A histidine, with an arginine and an asparagine one helical turn away, marks a polar patch among the leucines of our site on FlgN, a flagella synthesis protein from Enterobacterales.

The target: MTMPGTLDVLQQMLDTLKTLEVELENEQSLLCAGRVDAVRLQAATLEKENLLATLRHQEQHRHQTGDQAPYSEHSDLAPLWQTIMDLTQRLHDMNQHNGMLLNQHLTRNQGALDTLKSRHGQSLYGPDGQAQSGMITGRKLSI

The starting minibinder, 68 residues long: MSESAKEFKRYLEEAKAATDDGEIEGIADLASEVLTPESVDELTDEEVEFAIAFLEVAVSLAKKFLSR

The predicted pose of the binder on its target:
């Protein structure tokens, strides 16, 4: 049985990375939209995870080929490997940025939630400890 | 009533009509952007209670994306 050669594996990895780049750009666009589309975002995130799993599998195959990165003595492999490494770093940075954008959405929503909870509890009693008619009538009625 | 509180109340009405998770998260993001501490005082207790429940759902959904 014939294993794929090193050139074939590196080309497959580059193709996977290019597809992952498109998906990360799509994820970023969804995160930067004025109204976040969570269904499309979830689909994009799942596809990203599938591509990352494919890339990990391809990396394992690369190790099985016997040639060693960075392929300095292979004039056809060395430039391709450098392209792969450069793109991998770029996509890592994009993924980190997208994670930060998602965390900003969570932080904003959590902050609004905290504000609502704090102010709602804050108006329960007046300065003298009595239940206020405004609180009973407008905020919490218990009569 | 402040423009912030008017916009927030509009988003709460949209949230009541929302039918899927995509709508919920999108509305929550916009509502969270317009809310200020001062505008919370312009909301009824019922509006505040609904807003809390709604945003708790939205935060739960957002956390699922972070755990992906």
């Amino acid at each position: 049985m014939t294993m794929p050669g090193t050139l074939d594996v590196l080309q497959q990895m580059l193709d996977t990375l290019k597809t992952l780049e498109v998906e990360l750009e799509n994820e970023q666009s969804l995160l930067c939209a004025g109204r976040v589309d969570a269904v499309r975002l979830q689909a994009a995130t799942l596809e990203k995870e599938n591509l990352l799993a494919t890339l990990r599998h391809q990396e394992q195959h690369r190790h099985q080929t016997g040639d060693q990165a960075p392929y300095s003595e292979h004039s056809d492999l060395a430039p391709l490997w450098q392209t792969i490494m450069d793109l991998t770093q770029r996509l890592h940075d994009m993924n980190q940025h997208n994670g930060m954008l998602l965390n900003q959405h969570l932080t904003r929503n959590q902050g609004a939630l905290d504000t609502l909870k704090s102010r709602h509890g804050q108006s329960l009693y007046g300065p003298d400890g009595q239940a206020q008619s405004g609180m009973i009538t407008g905020r919490k009625l218990s009569i | 009533m402040s423009e912030s509180a008017k916009e927030f109340k509009r988003y709460l009405e949209e949230a009541k009509a929302a039918t899927d998770d995509g709508e919920i998260e999108g509305i929550a993001d916009l509502a969270s952007e317009v809310l200020t501490p001062e505008s919370v005082d312009e909301l009824t207790d019922e509006e505040v209670e609904f807003a809390i429940a709604f945003l708790e759902v939205a935060v739960s959904l957002a956390k699922k994306f972070l755990s992906r």

All structures here are predicted, and the binding outcomes are computed from them rather than measured. Each candidate is compared with the baseline, the best design so far. A letter and number, such as H105, always denotes a target residue; binder residues go by position.

## Candidate 1

Problem: Would D to V at position 21, with L to K at position 30, be a step backward?

Solution: No, the prediction is more like standing still. Position 21 only grazes A38 either way. Lysine keeps leucine's packing against R35 and adds a hydrogen bond to the G34 backbone, without evident benefit. The baseline stays.

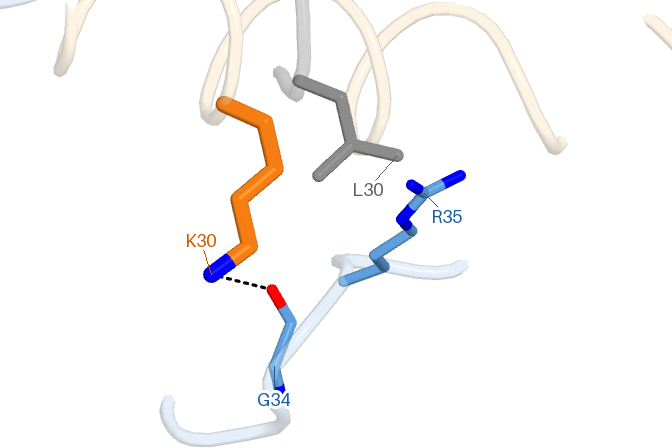
L to K at position 30 beside G34 and R35, with the old side chain gray, the new one orange and target residues blue. Only one of the repeated predictions is pictured each time, with dashes for its possible hydrogen bonds; only those that persist from model to model count as bonds in the text.

## Candidate 2

Problem: Say what L to R at position 30, with D to E at position 45, does to the interaction.

Solution: It loosens the predicted interaction. The original residues rest against R35 and H120, respectively. The candidate cannot be placed reliably on the target, so contacts offer no explanation.

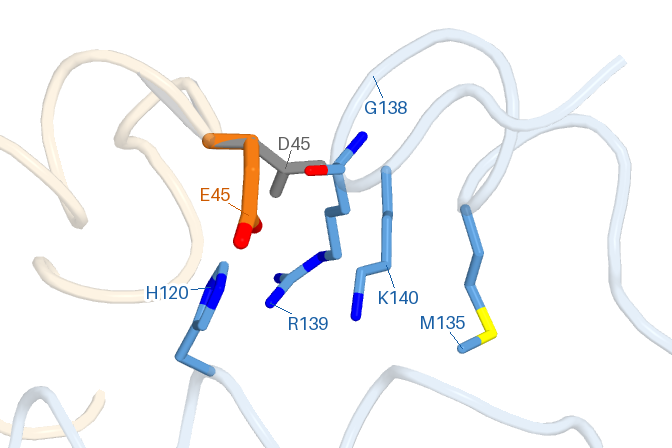
D to E at position 45, overlaid on the baseline pose, with H120, M135, G138, R139 and K140.

## Candidate 3

Problem: Could L to Y at position 66 cost the binder some grip?

Solution: No, the modelled grip stays as before. Tyrosine still packs against L102 and L106, adds N103, and hydrogen-bonds to the L102 and N103 backbone. Position 62 loses L106, perhaps offsetting those gains.

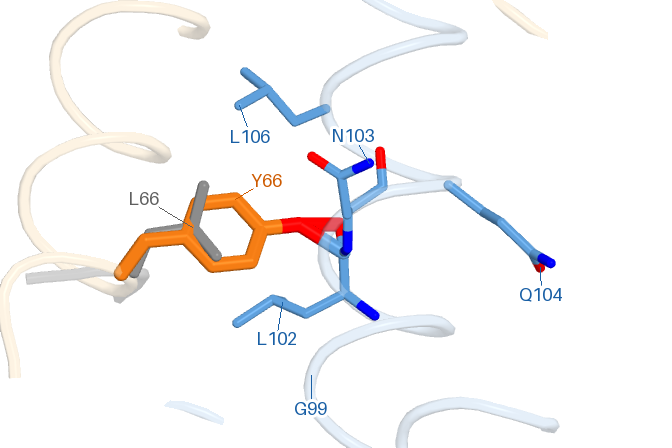
L to Y at position 66, with G99, L102, N103, Q104 and L106.

## Candidate 4

Problem: Can we order E to D at position 38 without worrying about losing binding?

Solution: Yes, predicted binding holds steady. Both acids only brush R119, so shortening the side chain probably disturbs little.

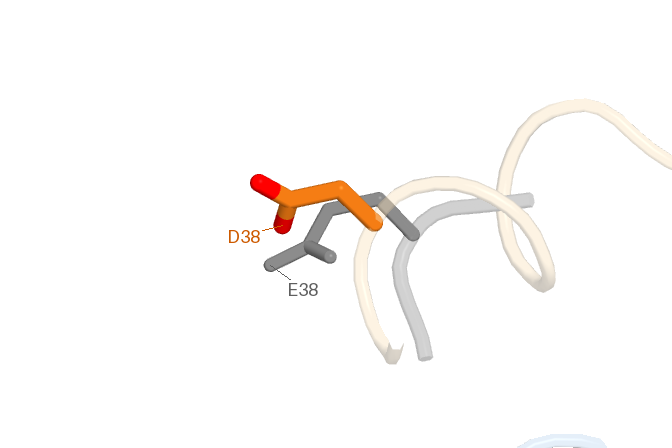
E to D at position 38, with no target residue near enough to draw.

## Candidate 5

Problem: Should we expect D to Q at position 45 to keep, gain or lose binding?

Solution: It is expected to keep it. Aspartate lies against H120, whereas glutamine just skims L124. The pose shifts, and position 35 gains T115 while positions 25, 30 and 32 each lose a contact.

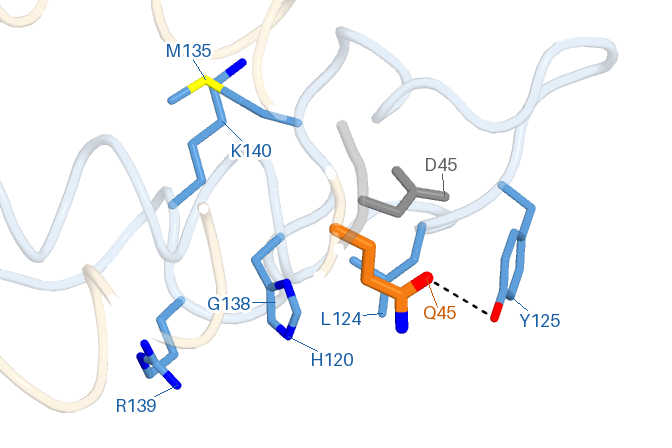
D to Q at position 45, with target residues including H120, L124 and Y125.

## Candidate 6

Problem: Would A to L at position 62 be a step backward?

Solution: No, it is a large predicted step forward. On the binder's fourth helix, alanine reaches only L106, while leucine packs against H105, L106 and N109. The larger hydrophobic side chain plausibly fills spare room, and position 29 also gains a hydrogen bond to N109. This becomes the baseline.

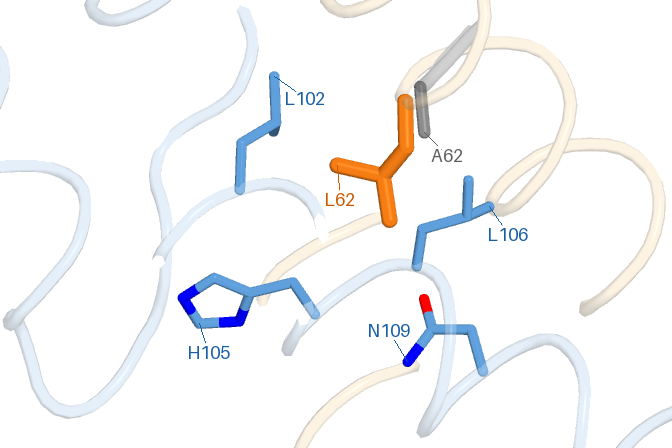
A to L at position 62, with L102, H105, L106 and N109.

## Candidate 7

Problem: Say what E to V at position 25, with A to K at position 53, does to the interaction.

Solution: It tightens the modelled interaction. Valine keeps glutamate's contact with V36 and adds A38, nonpolar neighbours that may suit it better than a charge. Position 53 has no lasting target contact either way, but we cannot divide the credit. Both substitutions carry forward.

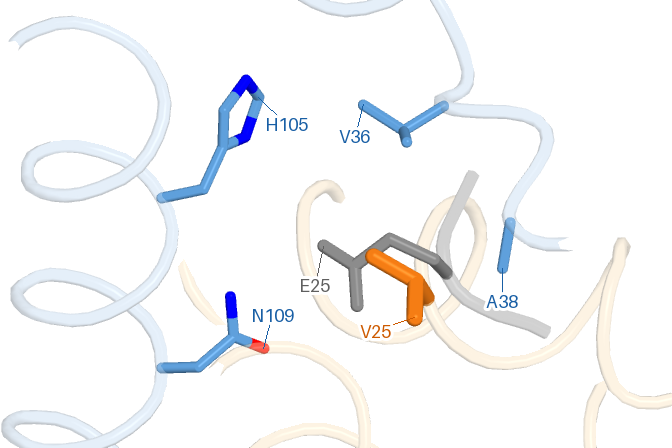
E to V at position 25, with V36, A38, H105 and N109.

## Candidate 8

Problem: Could D to E at position 29, with V to I at position 59, cost some grip?

Solution: Yes, the predicted grip loosens. Position 29 keeps its hydrogen bonds to H105 and N109 but loses its salt bridge to R108. Position 59 trades L106 for Q110 and L113. Either change could be responsible.

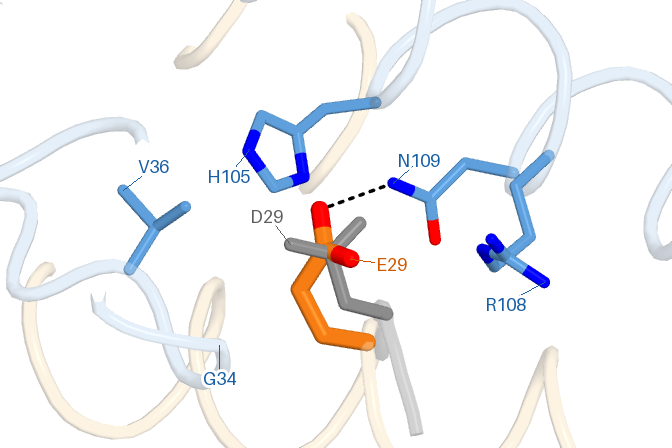
D to E at position 29, with G34, V36, H105, R108 and N109.

## Candidate 9

Problem: Can we order F to E at position 65 without fear of losing binding?

Solution: Yes, binding is predicted to improve. Glutamate gives up phenylalanine's packing against A38 and L102, retains L41 and Q42, and hydrogen-bonds to T45. Position 68 gains L46 and a salt bridge to E49. This partly polar patch seems to suit an acid, and we have a new baseline.

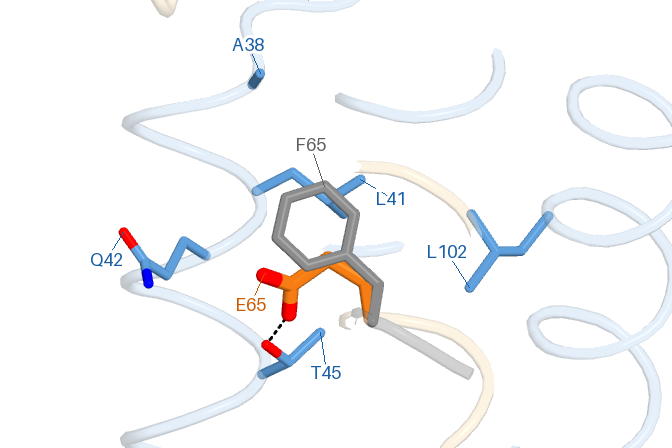
F to E at position 65, with A38, L41, Q42, T45 and L102.

## Candidate 10

Problem: Is D to E at position 29, on its own, expected to keep, gain or lose binding?

Solution: It is expected to lose some. The bonds to H105 and R108 survive, but positions 29 and 32 both lose hydrogen bonds to N109. Glutamate disrupts part of this polar network in both candidates, suggesting that aspartate's shorter reach fits better.

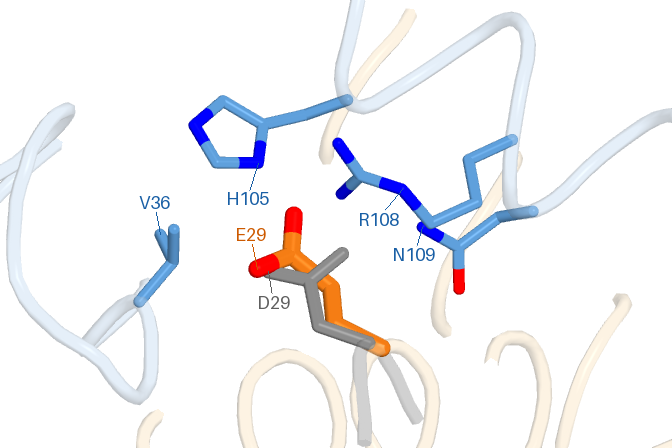
D to E at position 29, with V36, H105, R108 and N109.

## Candidate 11

Problem: Would E to W at position 33, with L to V at position 62, be a step backward?

Solution: Yes, predicted binding worsens greatly. Tryptophan forfeits the salt bridge to R108 and finds no stable partner. Valine touches L102 and L106 but misses H105 and N109. The pose shifts, and position 25 leaves V36 and A38. Both substitutions may contribute.

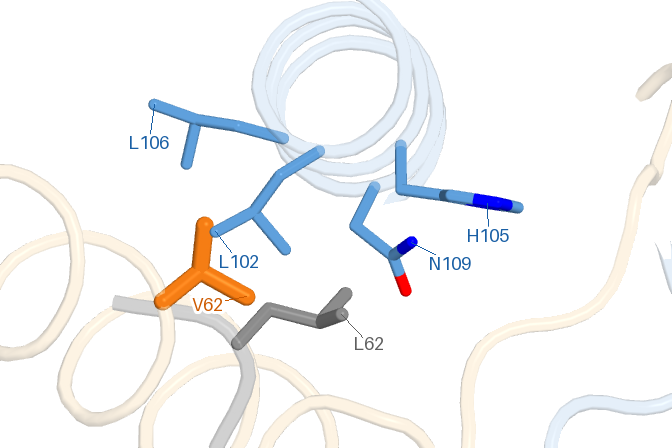
L to V at position 62, with L102, H105, L106 and N109.

## Candidate 12

Problem: Say what L to F at position 43 does to the interaction.

Solution: Nothing notable; the computed interaction holds. This loop leucine only grazes L116, and phenylalanine makes no persistent target contact, so little seems at stake.

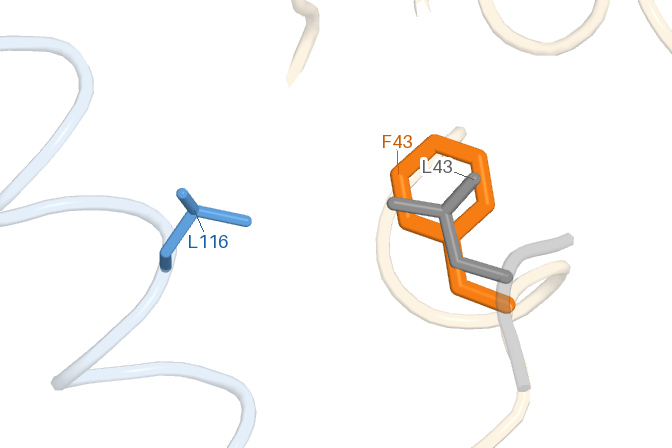
L to F at position 43, with L116.

## Candidate 13

Problem: Could L to E at position 43 cost some grip?

Solution: Yes, the modelled grip loosens. Like phenylalanine, glutamate has no regular target partner, but now position 51 loses L116 and position 65 loses L41. Perhaps a charge unsettles a loop that prefers a hydrophobic residue.

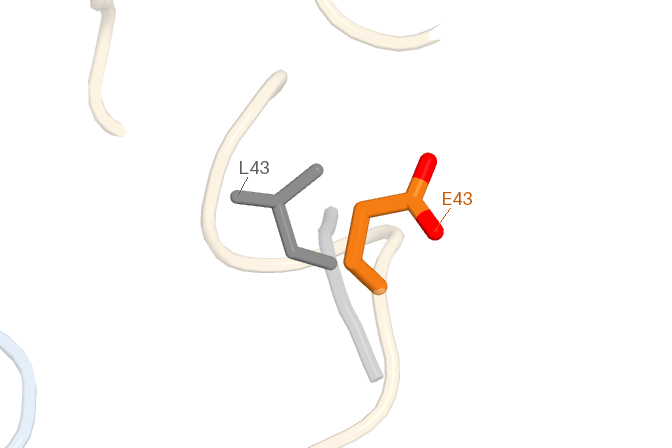
L to E at position 43, with the baseline overlaid on the new pose and no target residue near enough to draw.

## Candidate 14

Problem: Can we safely order A to Y at position 28 with V to Y at position 59?

Solution: No, predicted binding drops sharply. Position 28 goes from brushing N109 to packing against R35, while position 59 keeps L106, N109 and Q110. Position 25 loses V36 and A38, and position 22 loses its backbone hydrogen bond to A38. The added bulk may pry that region apart.

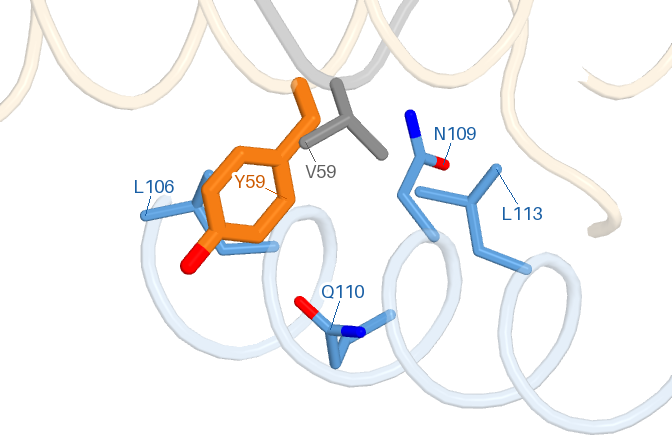
V to Y at position 59, with L106, N109, Q110 and L113.

## Candidate 15

Problem: Should we expect A to G at position 51, with E to R at position 65, to keep, gain or lose binding?

Solution: We should expect a loss. Glycine nearly withdraws from L116. Arginine exchanges the T45 hydrogen bond for bonds to Q42 and the A38 backbone, while position 68 loses T45 and L46. The charge reversal may disturb that end, though it is not tested alone.

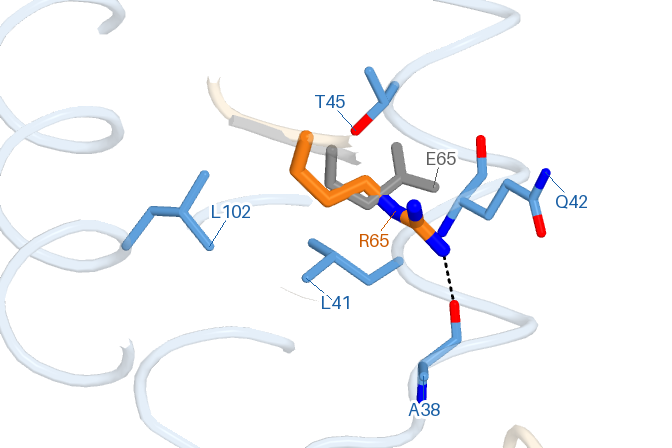
E to R at position 65, with A38, L41, Q42, T45 and L102.

## Candidate 16

Problem: Would V to M at position 25, with L to Y at position 61, be a step backward?

Solution: No, predicted binding stands about still. Methionine keeps V36 and A38. Tyrosine packs against A38 and bonds to its backbone, where leucine hardly reaches. Positions 22 and 26 lose backbone hydrogen bonds, possibly cancelling the gain.

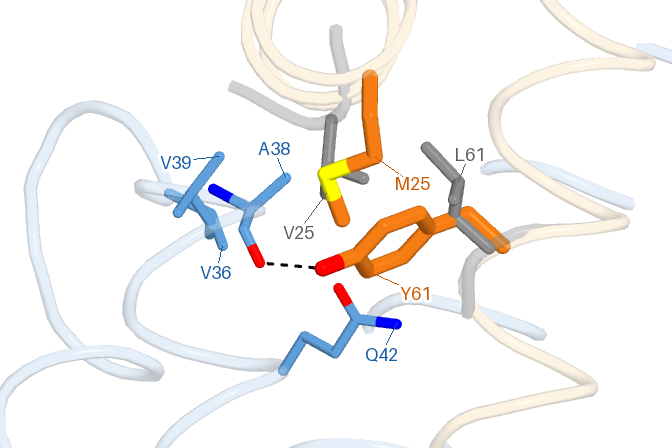
V to M at position 25 and L to Y at position 61, with V36, A38, V39 and Q42.

## Candidate 17

Problem: Say what D to L at position 29, with E to R at position 65, does to the interaction.

Solution: It greatly loosens the predicted interaction. Leucine packs but cannot reproduce aspartate's polar bonds to H105, R108 and N109. Arginine keeps a hydrogen bond to T45 and gains a salt bridge to E27, yet sits near the positive K48. Lost bonds and repulsion may both matter.

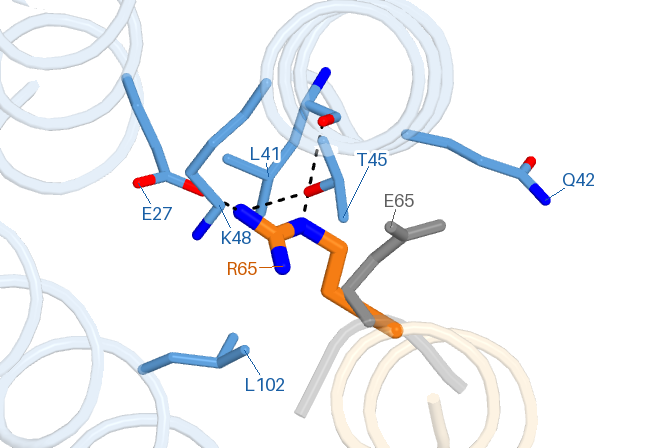
E to R at position 65, with E27, L41, Q42, T45, K48 and L102.

## Candidate 18

Problem: Could A to G at position 51, with F to A at position 54, cost some grip?

Solution: No, the predicted grip tightens. Glycine again only brushes L116, and neither residue at position 54 steadily engages the target, so their own contacts do not explain it. Trimming may let the binder resettle: position 8 gains L116, position 35 gains T115, and position 32 hydrogen-bonds to R108. Both substitutions are kept.

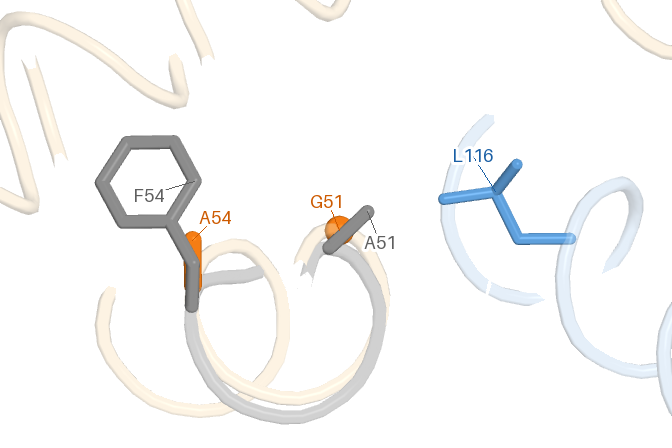
A to G at position 51 and F to A at position 54, with L116.

## What this target wants

Candidate 18 is best overall, with a confidently modelled interface and far better predicted binding than the start. It carries V at position 25, G at 51, K at 53, A at 54, L at 62 and E at 65.

Its sequence: MSESAKEFKRYLEEAKAATDDGEIVGIADLASEVLTPESVDELTDEEVEFGIKALEVAVSLLKKELSR

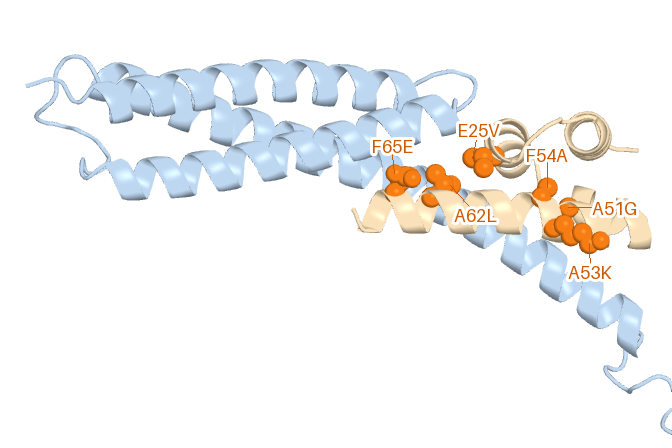
The final complex, with the target pale blue, the binder pale orange and side chains that differ from the start as orange spheres.

The predictions favor leucine at position 62, against H105, L106 and N109, and glutamate at 65, beside Q42 and T45. They favor short, acidic aspartate at position 29, supported by serine at 32 and glutamate at 33 around R108. Hydrophobic side chains at positions 35, 40, 48, 52, 55 and 59 cover the helix around L113 and L116, while acids at 14, 45 and 56 pair with R35, R119 and K117; most of these positions go untested. The substitutions at 25 and 53, and at 51 and 54, are supported only as pairs.

The predictions disfavor glutamate at positions 29 and 43. From paired substitutions, they also caution against leucine at 29, tryptophan at 33, valine at 62, arginine at 65 and tyrosines at 28 and 59.